Reading a nanobody interface, swap by swap

The target is the ATP-binding protein of a molybdenum ABC transporter from an unclassified Campylobacter, possibly just one domain of it: MNVLAGKILSFHHKDEIFLVKVELERGEIFNVLMLDFPSLHAKLNSNIELLFKEDELILSSKEVLLGVENKLSLEIQSFTKGAILSQVFFKDNLSALLSNEAFELLNLAPSQKIFGYIKPSDIMLKV

The starting binder is a nanobody: QVQLQESGGGLVQPGGSLRLSCAASGTFFKYDVFGWYRQAPGKERELVASIDSDDETNYAESVEGRFTISRDNVKNTLYLQMNSLKPEDTAMYYCRDFDEKSWGQGTQVTVSS

Computed backbone of the complex, before any changes:
Amino acid sequence: MNVLAGKILSFHHKDEIFLVKVELERGEIFNVLMLDFPSLHAKLNSNIELLFKEDELILSSKEVLLGVENKLSLEIQSFTKGAILSQVFFKDNLSALLSNEAFELLNLAPSQKIFGYIKPSDIMLKV
Amino acid sequence: QVQLQESGGGLVQPGGSLRLSCAASGTFFKYDVFGWYRQAPGKERELVASIDSDDETNYAESVEGRFTISRDNVKNTLYLQMNSLKPEDTAMYYCRDFDEKSWGQGTQVTVSS
């Protein structure tokens, strides 16, 4: 589970869908899409955590335009290759999980700077 | 290049009102999300109000019920109506365009007892 700390900038509720804009401590501004938000006491400036799974972090060796607005600039520290899956470890205690085939396609190296993308709907907020 | 310029600050007595303006240029103002921040001496900047492209507003607890954020998409201007002002509201006030990560230069509000 990846965890990023941030603060709420805005939130909008329509038809039981919440769009929350968060400024990360890292400096990025993320969007989070949530269904059914009644138990979260969303306030401006509230300190929150963004949680997403390692297999929900989409990696690219190049900066690309995607239909995904949440982007991280990442620096590779290490990686481990298992029987089926490979795990890539980044600075700031972030990691990604890939199939071995996808990992080989990226041709990654330690200390390489790459990009990670996360769909707004793949993020959970924790107060 | 986005340019933001705040105005309307000044000296006011407790219980008084001020209206801040933020003129924006070089942006697709209608589609952006904006906020008003304030910074009191010796404190960090804090977000006090935000408004999105659908005119949905959110407020910090300390100002809710007293401050109203709004915008005019024809004039490309963001507003902060501040009522029932308190000495604790004394700060430099800044507007910010969240989509462009741009700040204004600030306008001083002083509430003297």

The site is mostly strand, taking in target residues I8 to H13, L19, K21, E23, G27 to I29 and N45, along with K43 and L44 in a loop. It offers hydrophobic side chains, histidines, charges and backbone groups available for hydrogen bonding. The nanobody meets it with all three CDR loops and some framework. Residues are numbered sequentially along each chain, without an antibody numbering scheme.

Each round changes the parent, meaning the best design so far, and is compared with it. Every structure and verdict here comes from a prediction model's view of the interface, with nothing measured in the laboratory.

1. What does D54->E do in the binder's CDR2? It is predicted to be harmless, but no improvement. D54 rests against target H12, whereas the longer glutamate forms a salt bridge with target K14 instead. The exchange appears to be an even one, perhaps because an exposed ion pair gains little over contact with water. The parent stays.

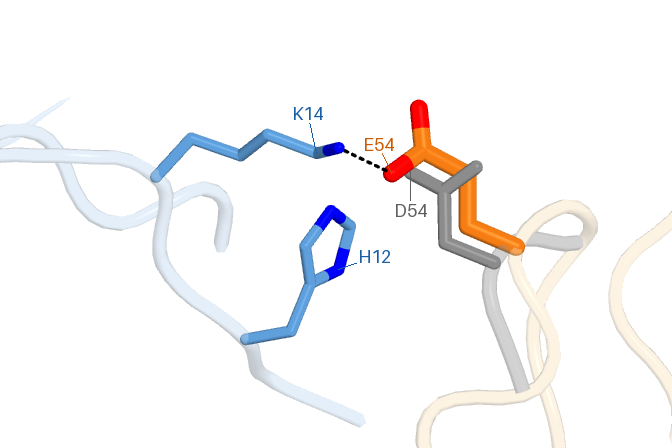
D54->E is shown near target H12 and K14, with the old side chain gray, the new one orange and the target's residues blue. Here and below, any dashes link polar atoms that lie close in one sampled model; the text counts only contacts that most of the models share.

2. How does S50->K, also in CDR2, fare? The design is far less likely to bind, by the model. S50 hydrogen-bonds to the backbone of target L9, and with lysine the model cannot place the binder reliably. A serine that reaches the target's backbone sits close in, where a long, charged side chain probably has no room. S50 is kept.

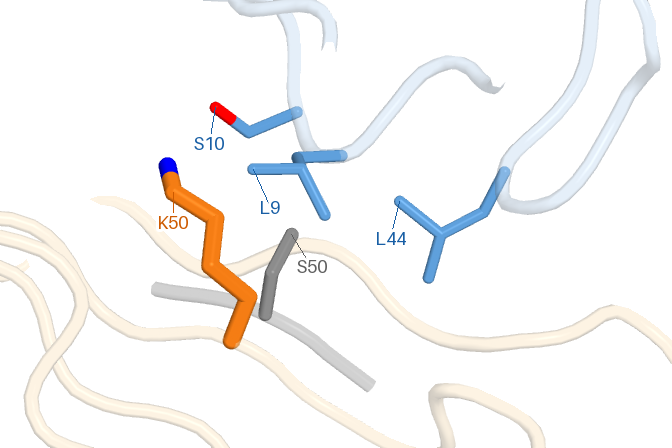
S50->K is shown with target L9, S10 and L44.

3. What follows from F98->S in CDR3? The modelled interface deteriorates. The phenylalanine lies against target L9 and K21, while serine only grazes L9 and I29. Elsewhere, binder D99 loses its salt bridge to target K21, binder D52 no longer leans on H12, and binder K101 shifts from I29 to G27. The ring seems both to cover a hydrophobic patch and to steady the contacts around it, so the swap is dropped.

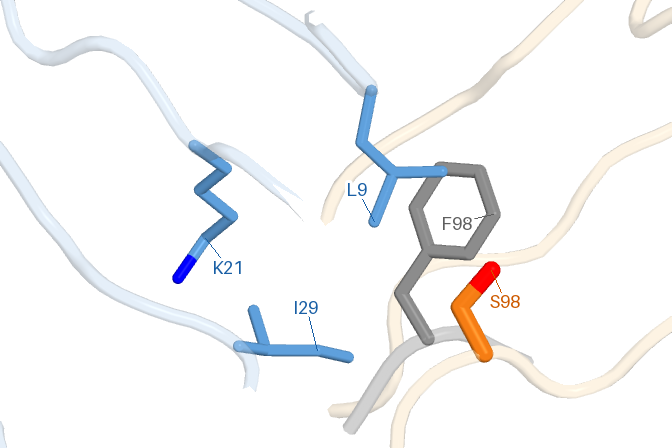
F98->S is shown with target L9, K21 and I29.

4. What if S50->D and E56->D in CDR2 come together with F98->L in CDR3? The combination is predicted to be very damaging. In the parent these positions meet the target's L9 backbone, H12, and the L9 and K21 side chains respectively, but the variant has no trustworthy pose. A charge beside the backbone, a shorter acid or the missing ring could each matter, and this round cannot separate them. None is carried forward.

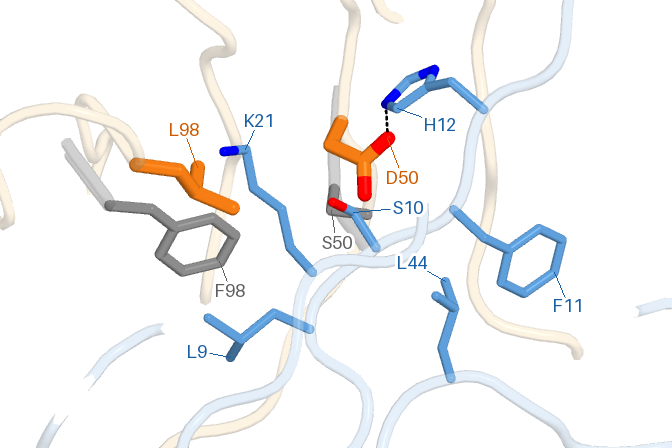
F98->L and S50->D are shown with target L9, S10, F11, H12, K21 and L44.

5. How do V33->A in CDR1, D52->S in CDR2 and K101->M in CDR3 work together? Predicted affinity is about the same. The new side chains still lie against target K21, H12 and I29 respectively. Position 52 loses its hydrogen bond to H12, while binder E56 gains hydrogen bonds to the backbone and side chain of target H13. These positions seem to allow some variety, although gains and losses may be cancelling. The parent is unchanged.

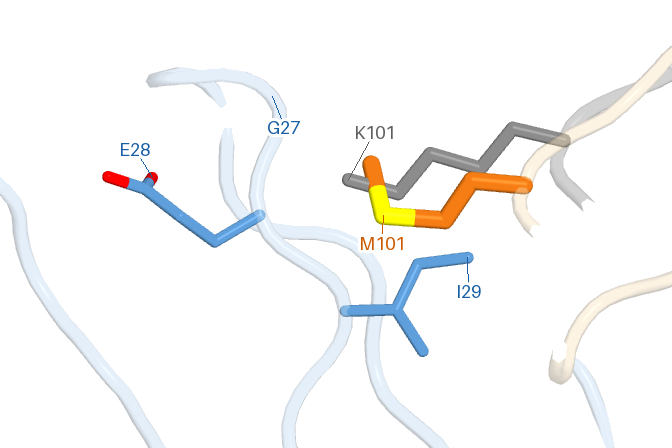
K101->M is shown with target G27, E28 and I29.

6. What comes of F98->Y in CDR3? Predicted affinity is much lower. Tyrosine adds only a hydroxyl to the ring that lay against target L9 and K21, yet the model no longer settles on a binding arrangement. The hydroxyl may be crowded, or buried without a partner, though no dependable contacts exist to confirm either. F98 stays.

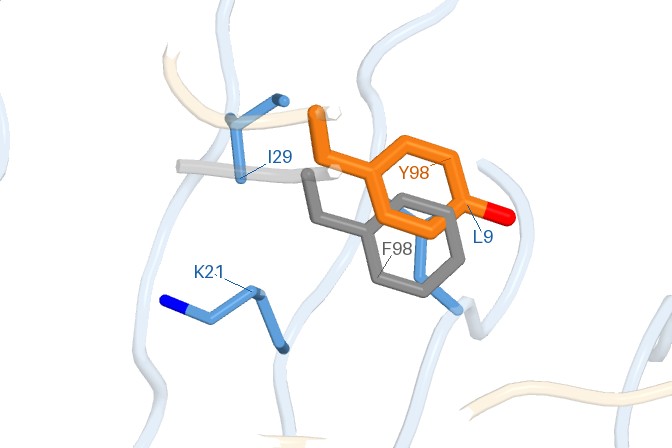
F98->Y is shown with target L9, K21 and I29.

7. What is the effect of D52->H in CDR2? The modelled interface improves. Histidine gives up the aspartate's hydrogen bond to target H12 but stays in contact with it. Binder D54 now hydrogen-bonds to H12, and binder E56 to the backbone and side chain of H13. Those E56 bonds also appeared in round 5 without a net gain, so they may not be the whole explanation; the imidazole ring plausibly gives H12 a broader surface to rest on. This design becomes the parent.

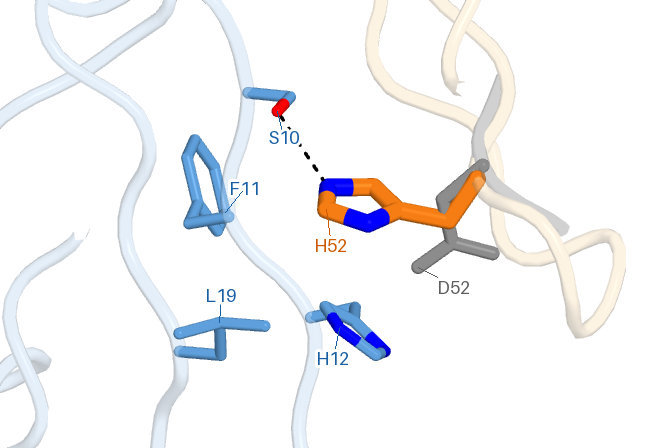
D52->H is shown with target S10, F11, H12 and L19.

8. Where does F98->A in CDR3 lead? It is predicted to be very harmful. In place of the ring's close fit against target L9 and K21, alanine makes only glancing contact with L9 and I29. With serine and tyrosine also scoring below their parent, the position appears to need both bulk and a nonpolar tip. The swap is discarded.

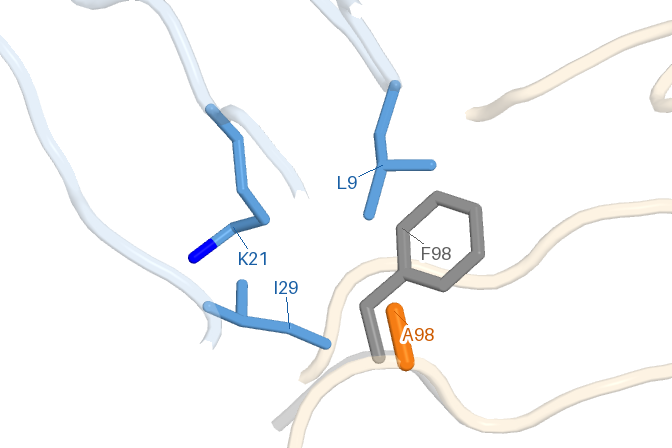
F98->A is shown with target L9, K21 and I29.

9. What about Y59->Q, at the end of CDR2? The swap is predicted to be tolerated, with no real gain. Tyrosine only brushes target L44, and glutamine does the same. An aromatic ring this peripheral presumably contributes little, so replacing it costs little. The parent keeps Y59.

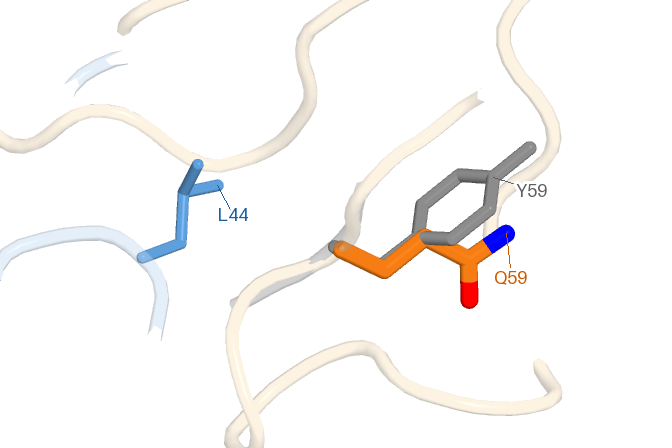
Y59->Q is shown with target L44.

10. How does the design respond to T57->A in CDR2? It is more likely to bind, by the model. Neither threonine nor alanine makes lasting contact with the target, so the contacts do not explain the result. Removing a branched side chain might let neighbouring binder residues E56 and N58 settle better, but that is conjecture. A57 joins H52 in the parent.

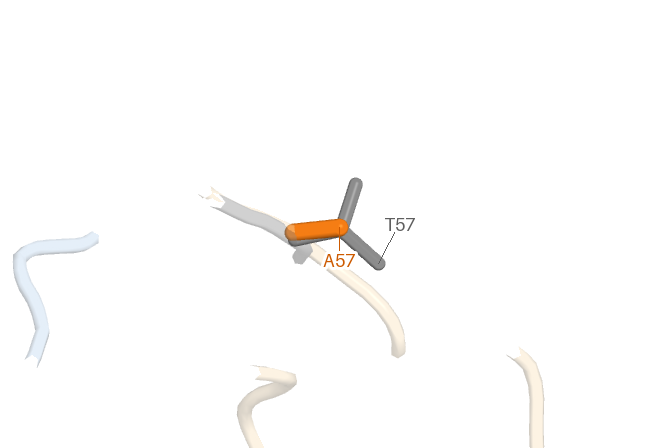
T57->A is shown, with no target residue close enough to be drawn.

11. What happens with Y59->H in CDR2? The modelled interface is essentially unchanged. Histidine, like tyrosine and glutamine, only skims target L44. A large ring, a smaller ring and an amide all behave alike, which suggests that the target asks little of this position. The parent stands.

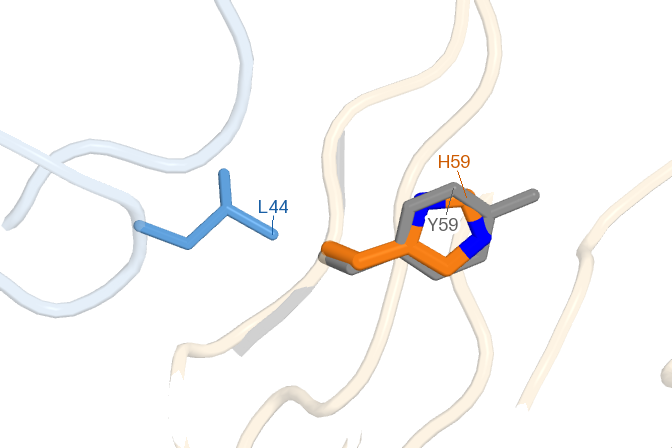
Y59->H is shown with target L44.

12. What does N58->M bring to CDR2? Predicted affinity is lower. Asparagine hydrogen-bonds to the backbone of target F11 and nestles against F11 and L44. Methionine touches more of the target, adding I8, S10 and K43, but loses that hydrogen bond. The wider contact apparently fails to make up for leaving a backbone group without its partner, and N58 is retained.

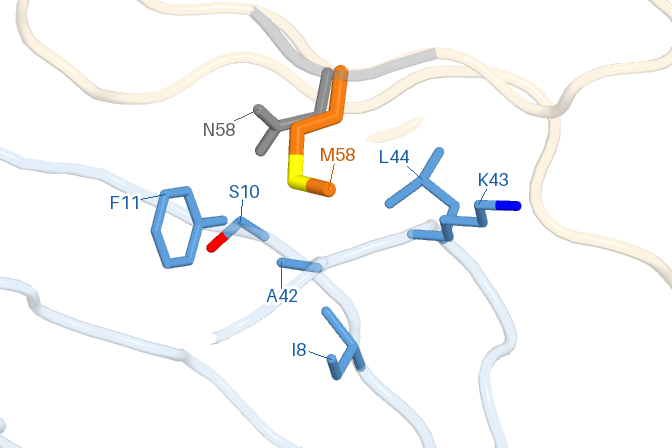
N58->M is shown with target I8, S10, F11, A42, K43 and L44.

13. How does N58->W fare at the same position? The modelled interface deteriorates sharply. No reliable pose emerges to replace the one in which asparagine bonds to the target's F11 backbone. Tryptophan is probably too large and rigid to make that bond in the space beside F11 and L44. The parent is kept.

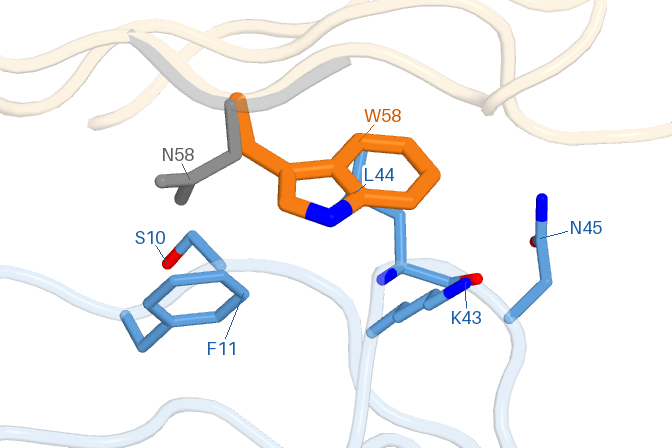
N58->W is shown laid onto the parent's pose, with target S10, F11, K43, L44 and N45.

14. What results from V33->T in CDR1 with D99->N and K101->Q in CDR3? Together they are predicted to be advantageous. T33 sits against target K21 as valine did, and Q101 against I29 as lysine did. N99 gives up the aspartate's salt bridge to K21 and now scarcely reaches it, so that bridge is evidently dispensable in this setting. Neutral polar groups may be easier to accommodate than charges here, but the contacts show no clear cause, and no single swap can take the credit. All three enter the parent.

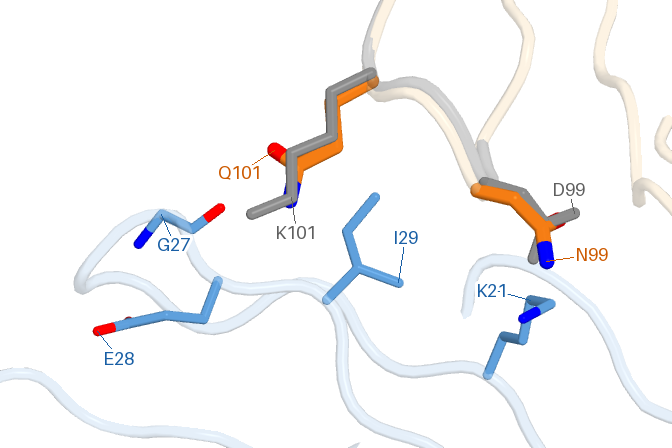
K101->Q and D99->N are shown with target K21, G27, E28 and I29.

15. What does E100->K do in CDR3? The charge reversal is predicted to be harmless, though not helpful. Neither side chain holds a contact with the target. Although it lies between interface residues in the sequence, position 100 probably faces solvent, where either charge is comfortable. E100 remains.

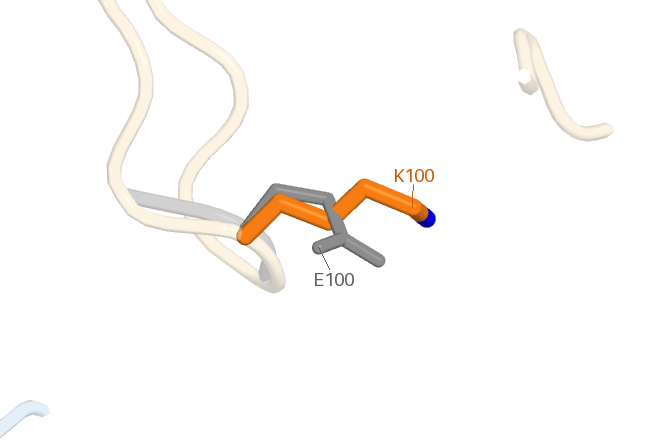
E100->K is shown, with no target residue close enough to be drawn.

16. How does Y59->Q in CDR2 behave in the current parent? The design is about as likely to bind as before, by the model. Both residues again make only faint contact with target L44. The swaps adopted since round 9 seem not to have given this position a larger role, and the parent stays as it is.

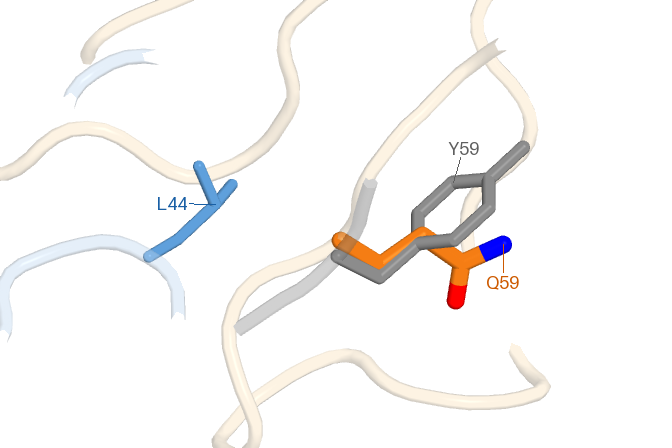
Y59->Q is shown beside target L44.

17. What if F29->I in CDR1 accompanies Y59->Q in CDR2 and E100->K in CDR3? The set is predicted to be tolerated, leaving affinity about level. Positions 29 and 100 stay clear of the target before and after, and position 59 still just brushes L44. Changes at the margins appear to add up to little, and none is adopted.

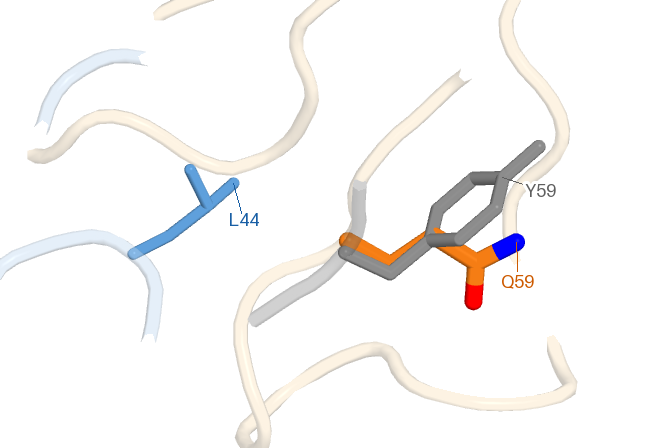
Y59->Q is shown with target L44 nearby.

18. What is the result of N58->Y in CDR2? The design is much less likely to bind, by the model. As with tryptophan, the binder finds no convincing placement. Taken with methionine, this suggests that the position needs a compact side chain able to hydrogen-bond to the target's F11 backbone, and that bulky rings suit it least. N58 stays.

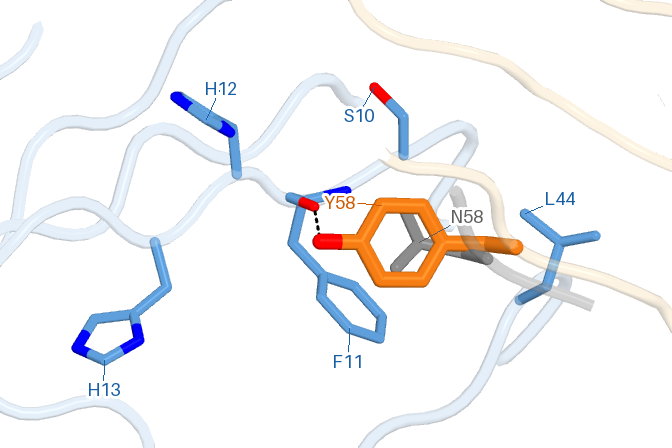
N58->Y is shown with target S10, F11, H12, H13 and L44.

The best design overall is the one from round 14, carrying V33->T, D52->H, T57->A, D99->N and K101->Q. Its modelled interface is confident, and it is predicted to be far more likely to bind than the starting nanobody.

Its sequence is: QVQLQESGGGLVQPGGSLRLSCAASGTFFKYDTFGWYRQAPGKERELVASIHSDDEANYAESVEGRFTISRDNVKNTLYLQMNSLKPEDTAMYYCRDFNEQSWGQGTQVTVSS

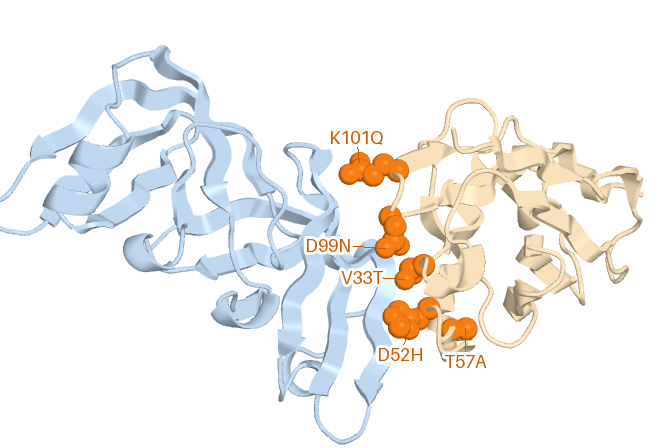
The whole final complex is shown with the target pale blue, the binder pale orange and the side chains that differ from the start as orange spheres.

What, then, does this target want from a binder? The predictions favor compact polar side chains that hydrogen-bond to its strand backbone: binder S50 to target L9, and binder N58 to target F11. They also favor phenylalanine at binder position 98, covering target L9, K21 and I29. Near the target's histidines, the preferred arrangement has binder H52 against H12 and binder E56 bonding to H13.

Around these, the predictions favor the neutral set of binder T33, N99 and Q101, judged only as a group, and alanine at 57 for reasons the contacts leave open. Binder L47 lies against target L9 and L44 and makes a backbone hydrogen bond to N45, while binder E61 and R96 form salt bridges with target K43 and E23. These three were never swapped, so their importance is untested.

The changes to avoid, by the model, are a long, charged side chain at 50, larger hydrophobic or aromatic ones at 58, and a small or hydroxyl-bearing one at 98. The swaps tried at binder positions 29, 54, 59 and 100 make little predicted difference. On this surface, the predictions favor a close fit and satisfied backbone groups over simply adding contacts or salt bridges.